# An antibody Fv against a Klebsiella DUF4354 family protein

Target, a DUF4354 family protein from Klebsiella: MFSRKIKIFSLFLSLMAAGQAISAVKSPDVTVYAQKEGAGSVWNSVTGKAEHLLSYQVTVNNNSSEPLVPGKDNKMCFYLDDNMGKTLMGHGIQLELLSPYKPGESRTGVIYFSSTEPDMLSLPYVKLGLGSQCK

Starting Fv: VH: QVQLVQSGAEVKKPGASVKVSCKASGYPSSLYRINWMRQAPGQGLEWMGWISLFDGGTKYADKFQGRVTFTLDTSISTAYMELSRLRSDDTAVYYCARSFILFPPDFIYWGQGTLVTVSS VL: DVVMTQSPLSLPVTLGQPASISCRSSQSLLDSKGNNLLHWYLQKPGQSPQLLIYKASNRLSGVPDRFSGSGSGTDFTLKISRVEAEDVGVYYCMQSLYEPITFGQGTKLEIK

Here is the predicted structure of the unmutated complex.
């Protein structure tokens, strides 16, 4: 019943226990590095509002011994997050990021975020979503 | 899930006009274009142009310039293609497909197609 | 306009055998970032086109690994290592480097 799918930036310590099996806290099998690529604002003449844009270059690493195959049954998405319930879903995901990953394979691509509210682009964390995390 | 749903089949006489709709659902965003293609029976695919959901900008392939108009109703996330002065060789399935405004098109998401029959 | 020329236009294949489709463009499709903006679609009977291979050689997720794309510049090839019944349909190459966006004439793959 309980799922322990938690992605946390934390220091994981391998512990050698006296007389017990090592219960290693597994590193995330998929890791994401993101570097801000560009930012700007453009006028949206259809809505009559400024849209604020933020792009990231993202590298996704499949550290698992299993293939990572984004698709209909295993959606992959990216979002900004404040770890307090505010999120902003990304758009314009380059297909390289959404292609199959062999074990140990990394892929790099560009993603975009946009909002009429500039505070939403200040959310500090770029996160990878899988499956139900991609609305 | 991103989904493009088009209006139903149409039968028209030569000289009339037709207006096909393409409703986008799934991810609300203005950063996309709706591209229009057509495919005559037994023939290949032909690009007609696009309309930007972002700024309402349009591009028309030269062959259709002057006969086709793309419009939007952003309140219902719907793009329209209107083709005027119909001829029998305009009989085709018309498709919409989505592209991101800052990437070259890769057309992953297509509408189901709308058959327009122009009978003389 | 960039002319896309496919061959063959008709491709009868025995189940389990390989198939190969050629696409040639009238201009180089290599962009300034080193990408070939050439894509392969399959249109199964009665369906919308579906993307198989993007940027010449990249398989879209969910596409069987018996499909592969190769080539650069003006000459491109789609290969199916072992044809299955579900592969029946019309294959199109498409270039997206230049507007107007243009398609090849299509290659009808059928089981003989």
């Amino acid at each position: 019943m309980f799922s322990r799918k938690i992605k946390i930036f934390s220091l994981f310590l391998s512990l050698m226990a006296a007389g017990q099996a090592i219960s290693a806290v597994k590193s995330p099998d998929v890791t994401v590095y993101a570097q801000k690529e560009g930012a700007g604002s453009v006028w949206n003449s259809v809505t009559g509002k400024a849209e604020h844009l933020l792009s990231y270059q993202v590298t996704v690493n499949n550290n698992s011994s299993e293939p990572l195959v984004p698709g209909k049954d295993n959606k992959m998405c990216f979002y900004l997050d404040d770890n307090m319930g505010k999120t902003l879903m990304g758009h314009g995901i380059q297909l390289e990021l959404l292609s199959p990953y062999k074990p140990g394979e990394s892929r790099t691509g560009v993603i975009y975020f946009s909002s009429t509210e500039p505070d939403m682009l200040s959310l500090p964390y770029v996160k990878l979503g899988l499956g139900s995390q991609c609305k | 899930q991103v989904q493009l749903v088009q209006s139903g089949a149409e039968v028209k006489k030569p000289g009339a006009s037709v207006k096909v709709s393409c409703k986008a659902s799934g991810y609300p965003s203005s950063l996309y274009r709706i591209n229009w293609m057509r495919q005559a029976p037994g023939q290949g695919l032909e690009w007609m142009g696009w309309i930007s959901l972002f700024d309402g900008g349009t591009k028309y392939a030269d062959k259709f310039q002057g006969r086709v108009t793309f419009t939007l109703d952003t309140s219902i996330s719907t793009a329209y293609m209107e083709l005027s002065r119909l001829r029998s060789d305009d009989t085709a399935v018309y498709y919409c497909a989505r592209s991101f405004i800052l990437f070259p098109p890769d057309f992953i998401y297509w509408g189901q197609g709308t058959l327009v029959t122009v009978s003389s | 306009d960039v002319v896309m020329t496919q061959s063959p236009l008709s491709l009868p294949v025995t189940l389990g055998q390989p198939a190969s489709i050629s696409c040639r463009s009238s201009q180089s499709l290599l962009d300034s970032k080193g990408n070939n903006l050439l894509h392969w679609y399959l249109q199964k009977p009665g369906q919308s086109p579906q993307l198989l291979i993007y940027k010449a050689s990249n398989r879209l997720s969910g596409v069987p690994d018996r499909f592969s794309g190769s080539g650069s510049g003006t000459d491109f090839t789609l290969k199916i290592s072992r044809v299955e019944a579900e592969d029946v349909g019309v294959y199109y190459c498409m270039q997206s480097l230049y507007e107007p966006i243009t398609f090849g004439q299509g290659t009808k793959l059928e089981i003989k």

Binder residues carry HC (heavy chain) or LC (light chain), and unprefixed residues belong to the target. Numbering is sequential along each chain.

At the centre of the site, HC Phe100, HC Leu102 and HC Phe103 of CDR-H3 cover the strands bearing His91, Gly92 and Tyr112. On one side, CDR-H1 and CDR-H2 meet Val42, Asn44, Glu51 and Leu53. On the other, LC Tyr54 and CDR-L2 lie against a helical stretch containing Leu95 and Glu96.

All structures and outcomes here are computed predictions, not laboratory measurements. Each variant is compared with the template, meaning the best design so far.

## The light-chain patch and His91

LC Y54R with LC S61V versus the template: a large advantage to the template in predicted binding. LC Tyr54, a framework residue, rests on Leu95 and Glu96 and hydrogen-bonds to their backbone and to Ser99. LC Ser61 bonds to the Pro70 backbone and touches Pro100. The variant cannot be placed reliably, so its contacts are unknown.

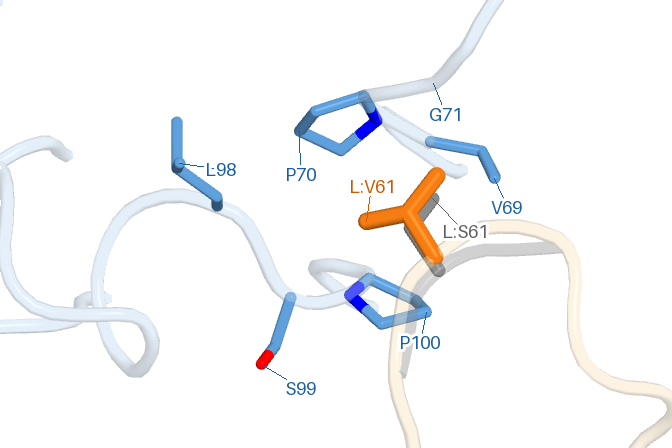
LC S61V, overlaid on the template's pose, with the old side chain gray, the new one orange and target residues, including Pro70 and Pro100, blue. These views use one predicted model apiece and draw its polar contacts as dashes; the description keeps to bonds found in a majority of the models.

Swapped into the template, HC Y27D leaves predicted binding about the same. A hydrogen bond to His91 replaces ring packing against it, and HC Phe54 gains contact with Trp43. The exchange appears even, and the template stays.

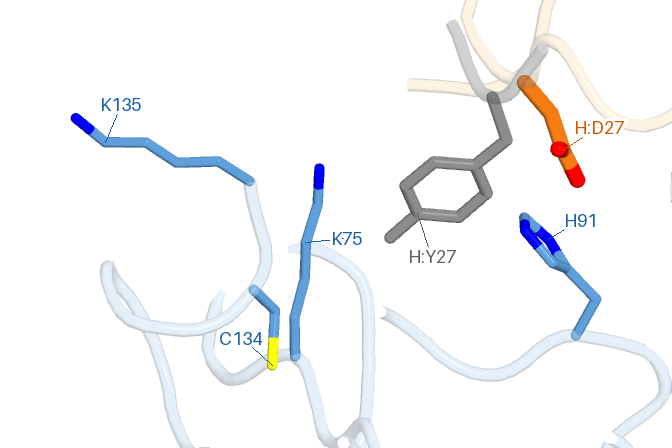
HC Y27D near target Lys75 and His91.

As a result of LC Y54R with LC S61F, predicted affinity falls sharply. Again, no dependable pose emerges. The shared arginine is a plausible cause, but both variants also remove the hydroxyl of LC Ser61.

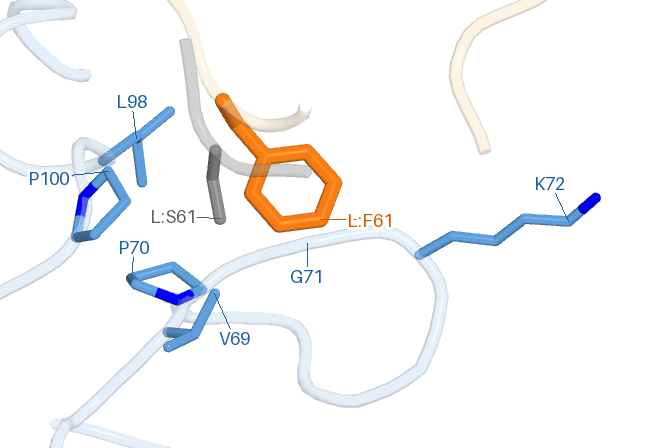
LC S61F near target Pro70, Gly71 and Pro100.

## The heavy-chain loops on the strands

For complex formation, the predicted consequence of HC F54L is a gain. The leucine keeps the packing on Val42 and Asn44 but gives up the Glu51 contact and a backbone hydrogen bond to Asn44. Those losses do not explain the gain, although a smaller aliphatic side chain may fit more easily. This variant becomes the template.

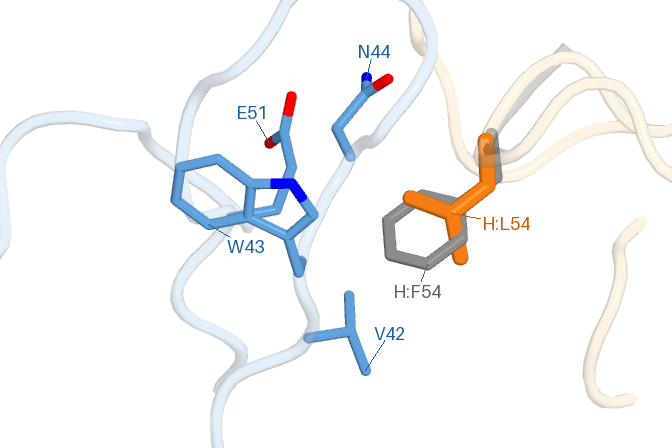
HC F54L beside target Val42, Asn44 and Glu51.

The HC F103W variant is expected to bind less tightly than the template. Either ring lies against Gly92, Ile93, Gln94 and Tyr112, so the contacts offer no explanation. The indole may simply be too bulky here.

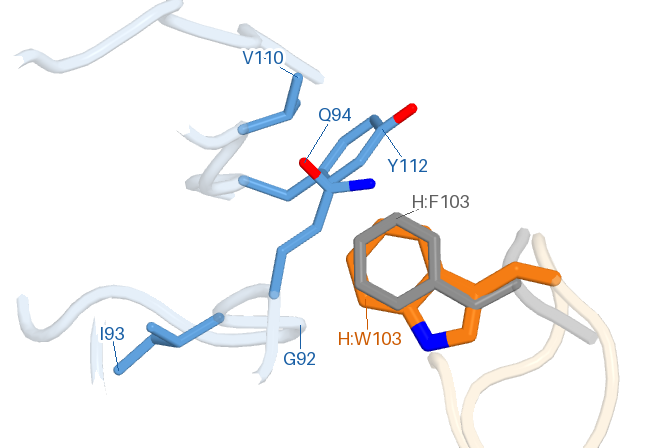
HC F103W among target Gly92, Ile93, Gln94 and Tyr112.

With HC L102F and LC S96A, modelled target engagement is greatly improved. HC Leu102 packs only against Tyr112, whereas HC Phe102 also reaches Phe9 and Leu53. LC Ala96 just grazes Ile6, where the serine has no lasting contact. Broader hydrophobic coverage by the ring is the likelier cause, though neither mutation is tested alone. Both are carried forward.

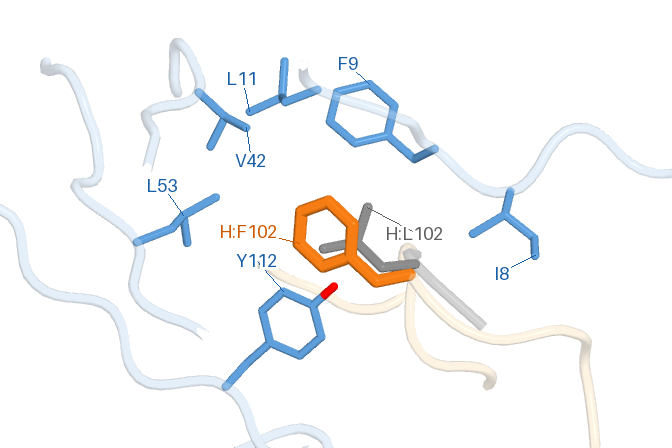
HC L102F, with the earlier binder overlaid on the new pose, near target Phe9, Leu53 and Tyr112.

HC R33I with HC F103Y versus the template: a tie in predicted binding. HC position 33 loses its glancing contact with Lys7 and Phe9. HC Tyr103 hydrogen-bonds to the backbone of Gly92 and Val110 but leaves Ile93. Elsewhere, HC Tyr32 bonds to His91 and LC Ser61 packs against Pro70. The new bonds may only repay the cost of burying polar groups, and neither mutation is kept.

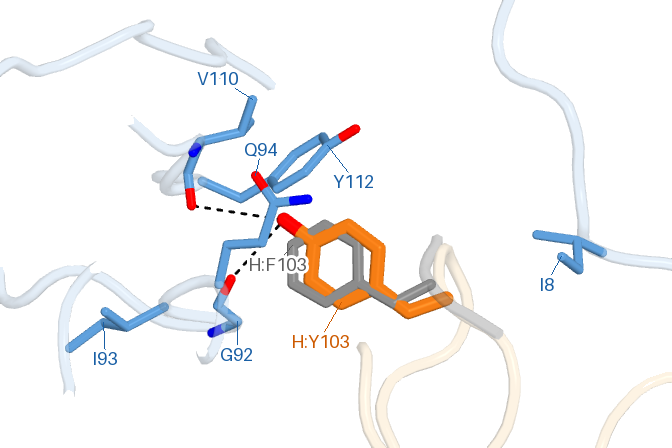
HC F103Y beside target Gly92, Val110 and Tyr112.

Swapped into the template, HC S30W with HC L31V severely impairs predicted binding. HC Ser30 bonds to Glu51, while the tryptophan spreads over Val42, Glu51, Leu53 and Ser114, bonding to Glu51 and Ser114. HC Val31 loses the leucine's hold on Leu53. The pose shifts: HC Leu54 gains a backbone bond with Val46, but HC Ser29 and HC Phe100 leave His91, and HC Asp55 leaves Ser45. The added local contact seems to cost the wider fit.

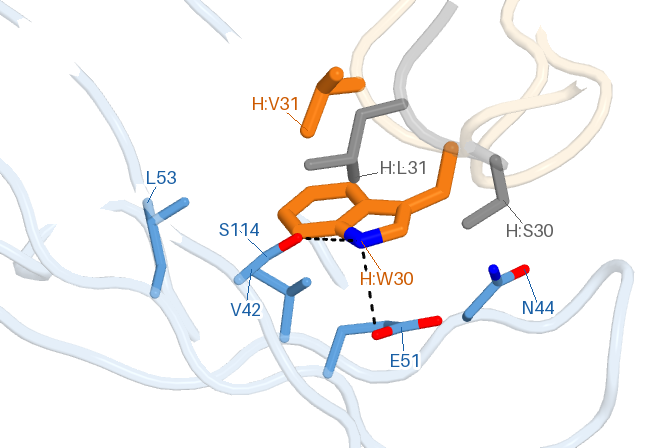
HC S30W and HC L31V near target Val42, Glu51, Leu53 and Ser114.

## The Leu95 helix, CDR-H3 and the rim

As a result of LC Y54L with LC A96V, computed affinity drops steeply. LC Leu54 still touches Leu95 and Glu96 but makes none of the tyrosine's hydrogen bonds, and LC Val96 loses the faint Ile6 contact. HC Phe100 also parts from His91, and LC Leu60 from Leu95. This suggests that packing alone is insufficient at LC position 54, although the valine may contribute.

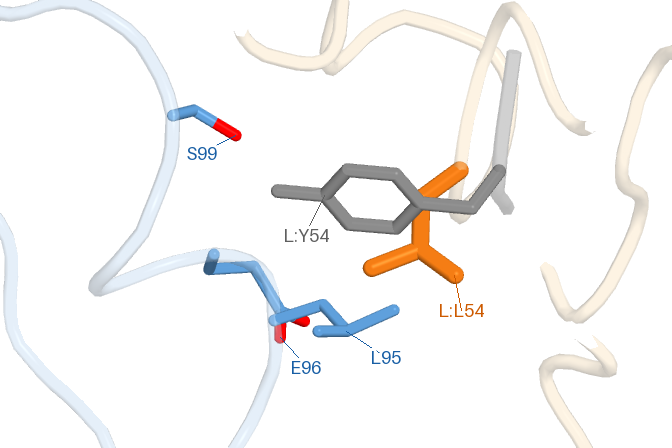
LC Y54L beside target Leu95, Glu96 and Ser99.

For HC F102G with LC Y98Q, the predicted consequence is a loss in complex formation. Glycine gives up Phe9 and Leu53 and scarcely reaches Tyr112. LC Gln98 loses the tyrosine's packing against Ser3, Arg4 and Lys5. Either missing ring could account for the result.

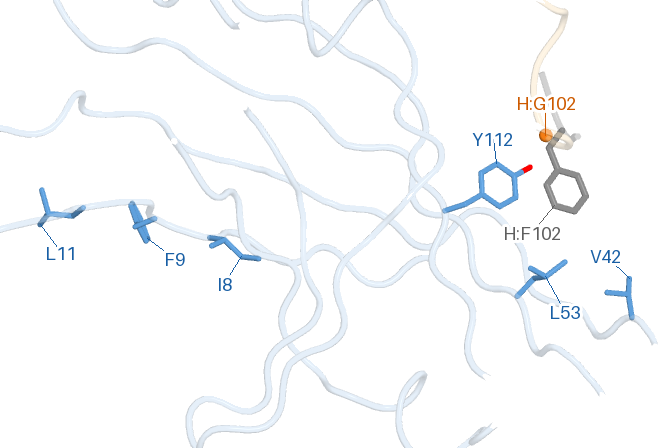
HC F102G near target Phe9, Leu53 and Tyr112.

The HC S29H variant is expected to bind about as well as the template. The serine touches His91, while the histidine finds no stable partner, so this contact seems dispensable. The template stays.

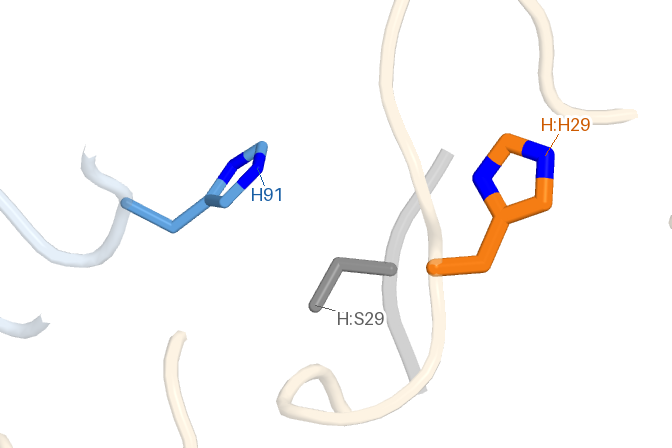
HC S29H beside target His91.

With HC P104N and LC Q27P, modelled engagement is comparable to the template's. HC Pro104's packing against Ile8 and LC Gln27's hydrogen bond to Ser3 both disappear, suggesting that these contacts near the target's N-terminus add little. Neither mutation is kept.

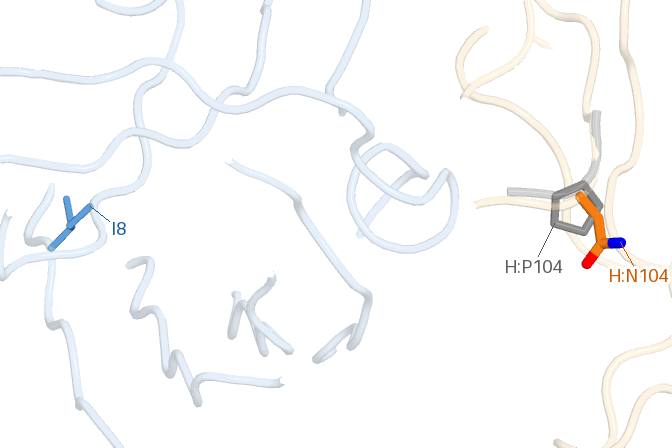
HC P104N beside target Ile8.

LC Y54A versus the template: a large predicted advantage to the template. Alanine only brushes Leu95, losing the ring's packing and the hydrogen bonds to Leu95, Glu96 and Ser99. A new backbone hydrogen bond between LC Arg59 and Ser99 does not compensate. This single mutation isolates the tyrosine's importance and shows how much a framework residue can contribute.

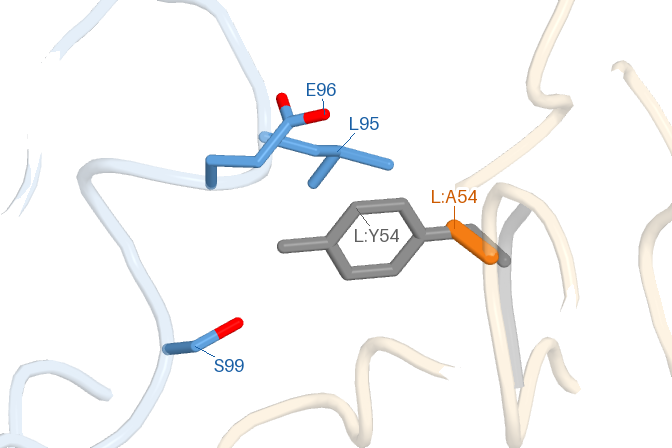
LC Y54A beside target Leu95, Glu96 and Ser99.

Swapped into the template, HC F100N with LC Y98Q greatly weakens predicted binding. The mutations remove the HC ring covering His91, Gly92 and Tyr112 and the LC ring against Ser3 to Lys5. The resulting pose is too uncertain to interpret. The other variant containing LC Y98Q suffers less, which points toward HC Phe100 without isolating it.

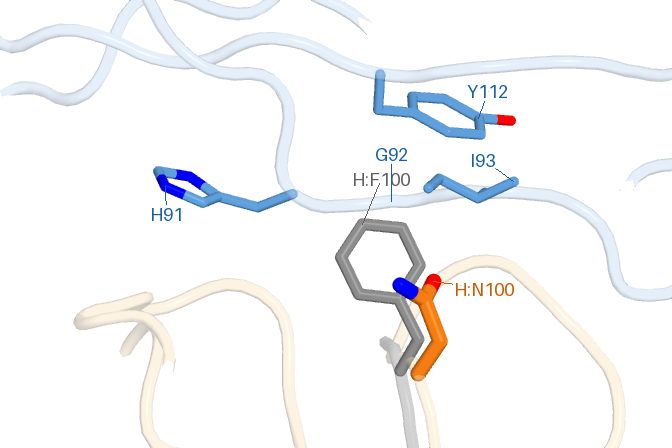
HC F100N among target His91, Gly92 and Tyr112.

## The Asn44 edge and the Gln94 region

As a result of HC L54I with HC I108V, predicted affinity increases. HC Ile54 keeps Val42 and Asn44, trades Phe9 for Glu51 and forms a backbone-to-backbone hydrogen bond with Ser45, while HC Ser30 loses its bond to Glu51. HC Val108 touches Leu95 as the isoleucine does. The contact changes centre on HC position 54, but the credit belongs to the pair, and both enter the template.

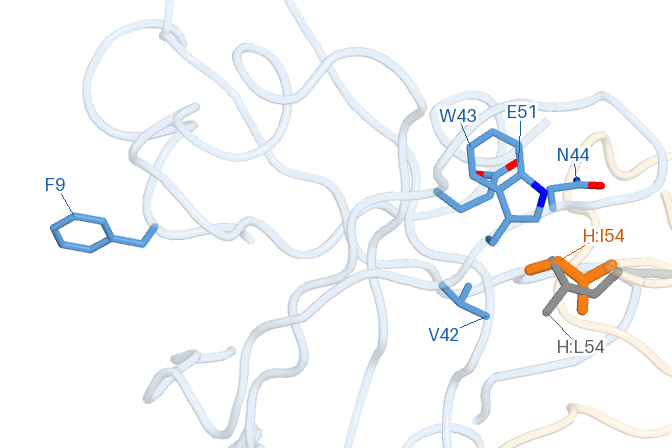
HC L54I near target Phe9, Val42, Asn44 and Glu51.

For HC F103L with LC Y54Q, the computed consequence is a large loss in complex formation. HC Leu103 retains Gln94 but abandons Gly92, Ile93, Val110 and Tyr112, and LC Gln54 keeps only packing against Leu95. LC Leu60 leaves Leu95, LC Ser61 leaves Pro100, and the HC Ile54 backbone bond moves from Ser45 to Asn44. HC Leu31 gains Ser114. Losing LC Tyr54 could explain the drop by itself, so the cost of HC F103L is uncertain.

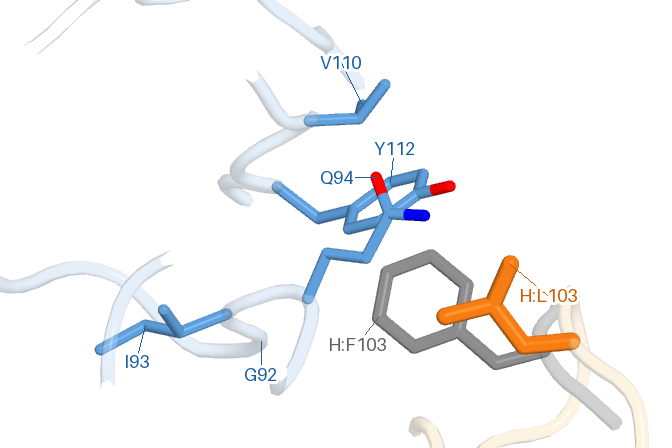
HC F103L among target Gly92, Gln94, Val110 and Tyr112.

## The whole interface

The best design of the series: VH: QVQLVQSGAEVKKPGASVKVSCKASGYPSSLYRINWMRQAPGQGLEWMGWISLIDGGTKYADKFQGRVTFTLDTSISTAYMELSRLRSDDTAVYYCARSFIFFPPDFVYWGQGTLVTVSS VL: DVVMTQSPLSLPVTLGQPASISCRSSQSLLDSKGNNLLHWYLQKPGQSPQLLIYKASNRLSGVPDRFSGSGSGTDFTLKISRVEAEDVGVYYCMQALYEPITFGQGTKLEIK

It differs from the start by HC F54I, HC L102F, HC I108V and LC S96A. Its predicted binding is far better, and its interface is modelled with confidence.

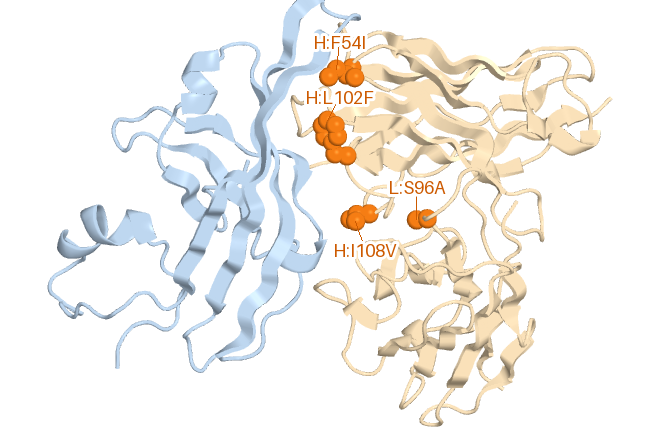
The final complex, with the target pale blue, the binder pale orange and side chains that differ from the start as orange spheres.

The predictions most clearly favor tyrosine at LC position 54, where it both packs and hydrogen-bonds at the Leu95 helix. Every variant replacing it fares far worse. Around it, the best design retains LC Lys55 in a salt bridge with Glu96, LC Leu60 and HC Val108 against Leu95, and LC Ser61 at Pro70.

Over Tyr112 and its neighbours, the predictions favor phenylalanine at HC positions 100, 102 and 103, with tyrosine apparently tolerated at 103. Beside Val42 and Asn44, they prefer leucine or isoleucine at HC position 54. HC positions 27 and 29 accept the substitutions tried.

They disfavor tryptophan at HC position 103 and, on the evidence of paired mutations, stripping the CDR-H3 rings or enlarging HC Ser30 while shortening HC Leu31.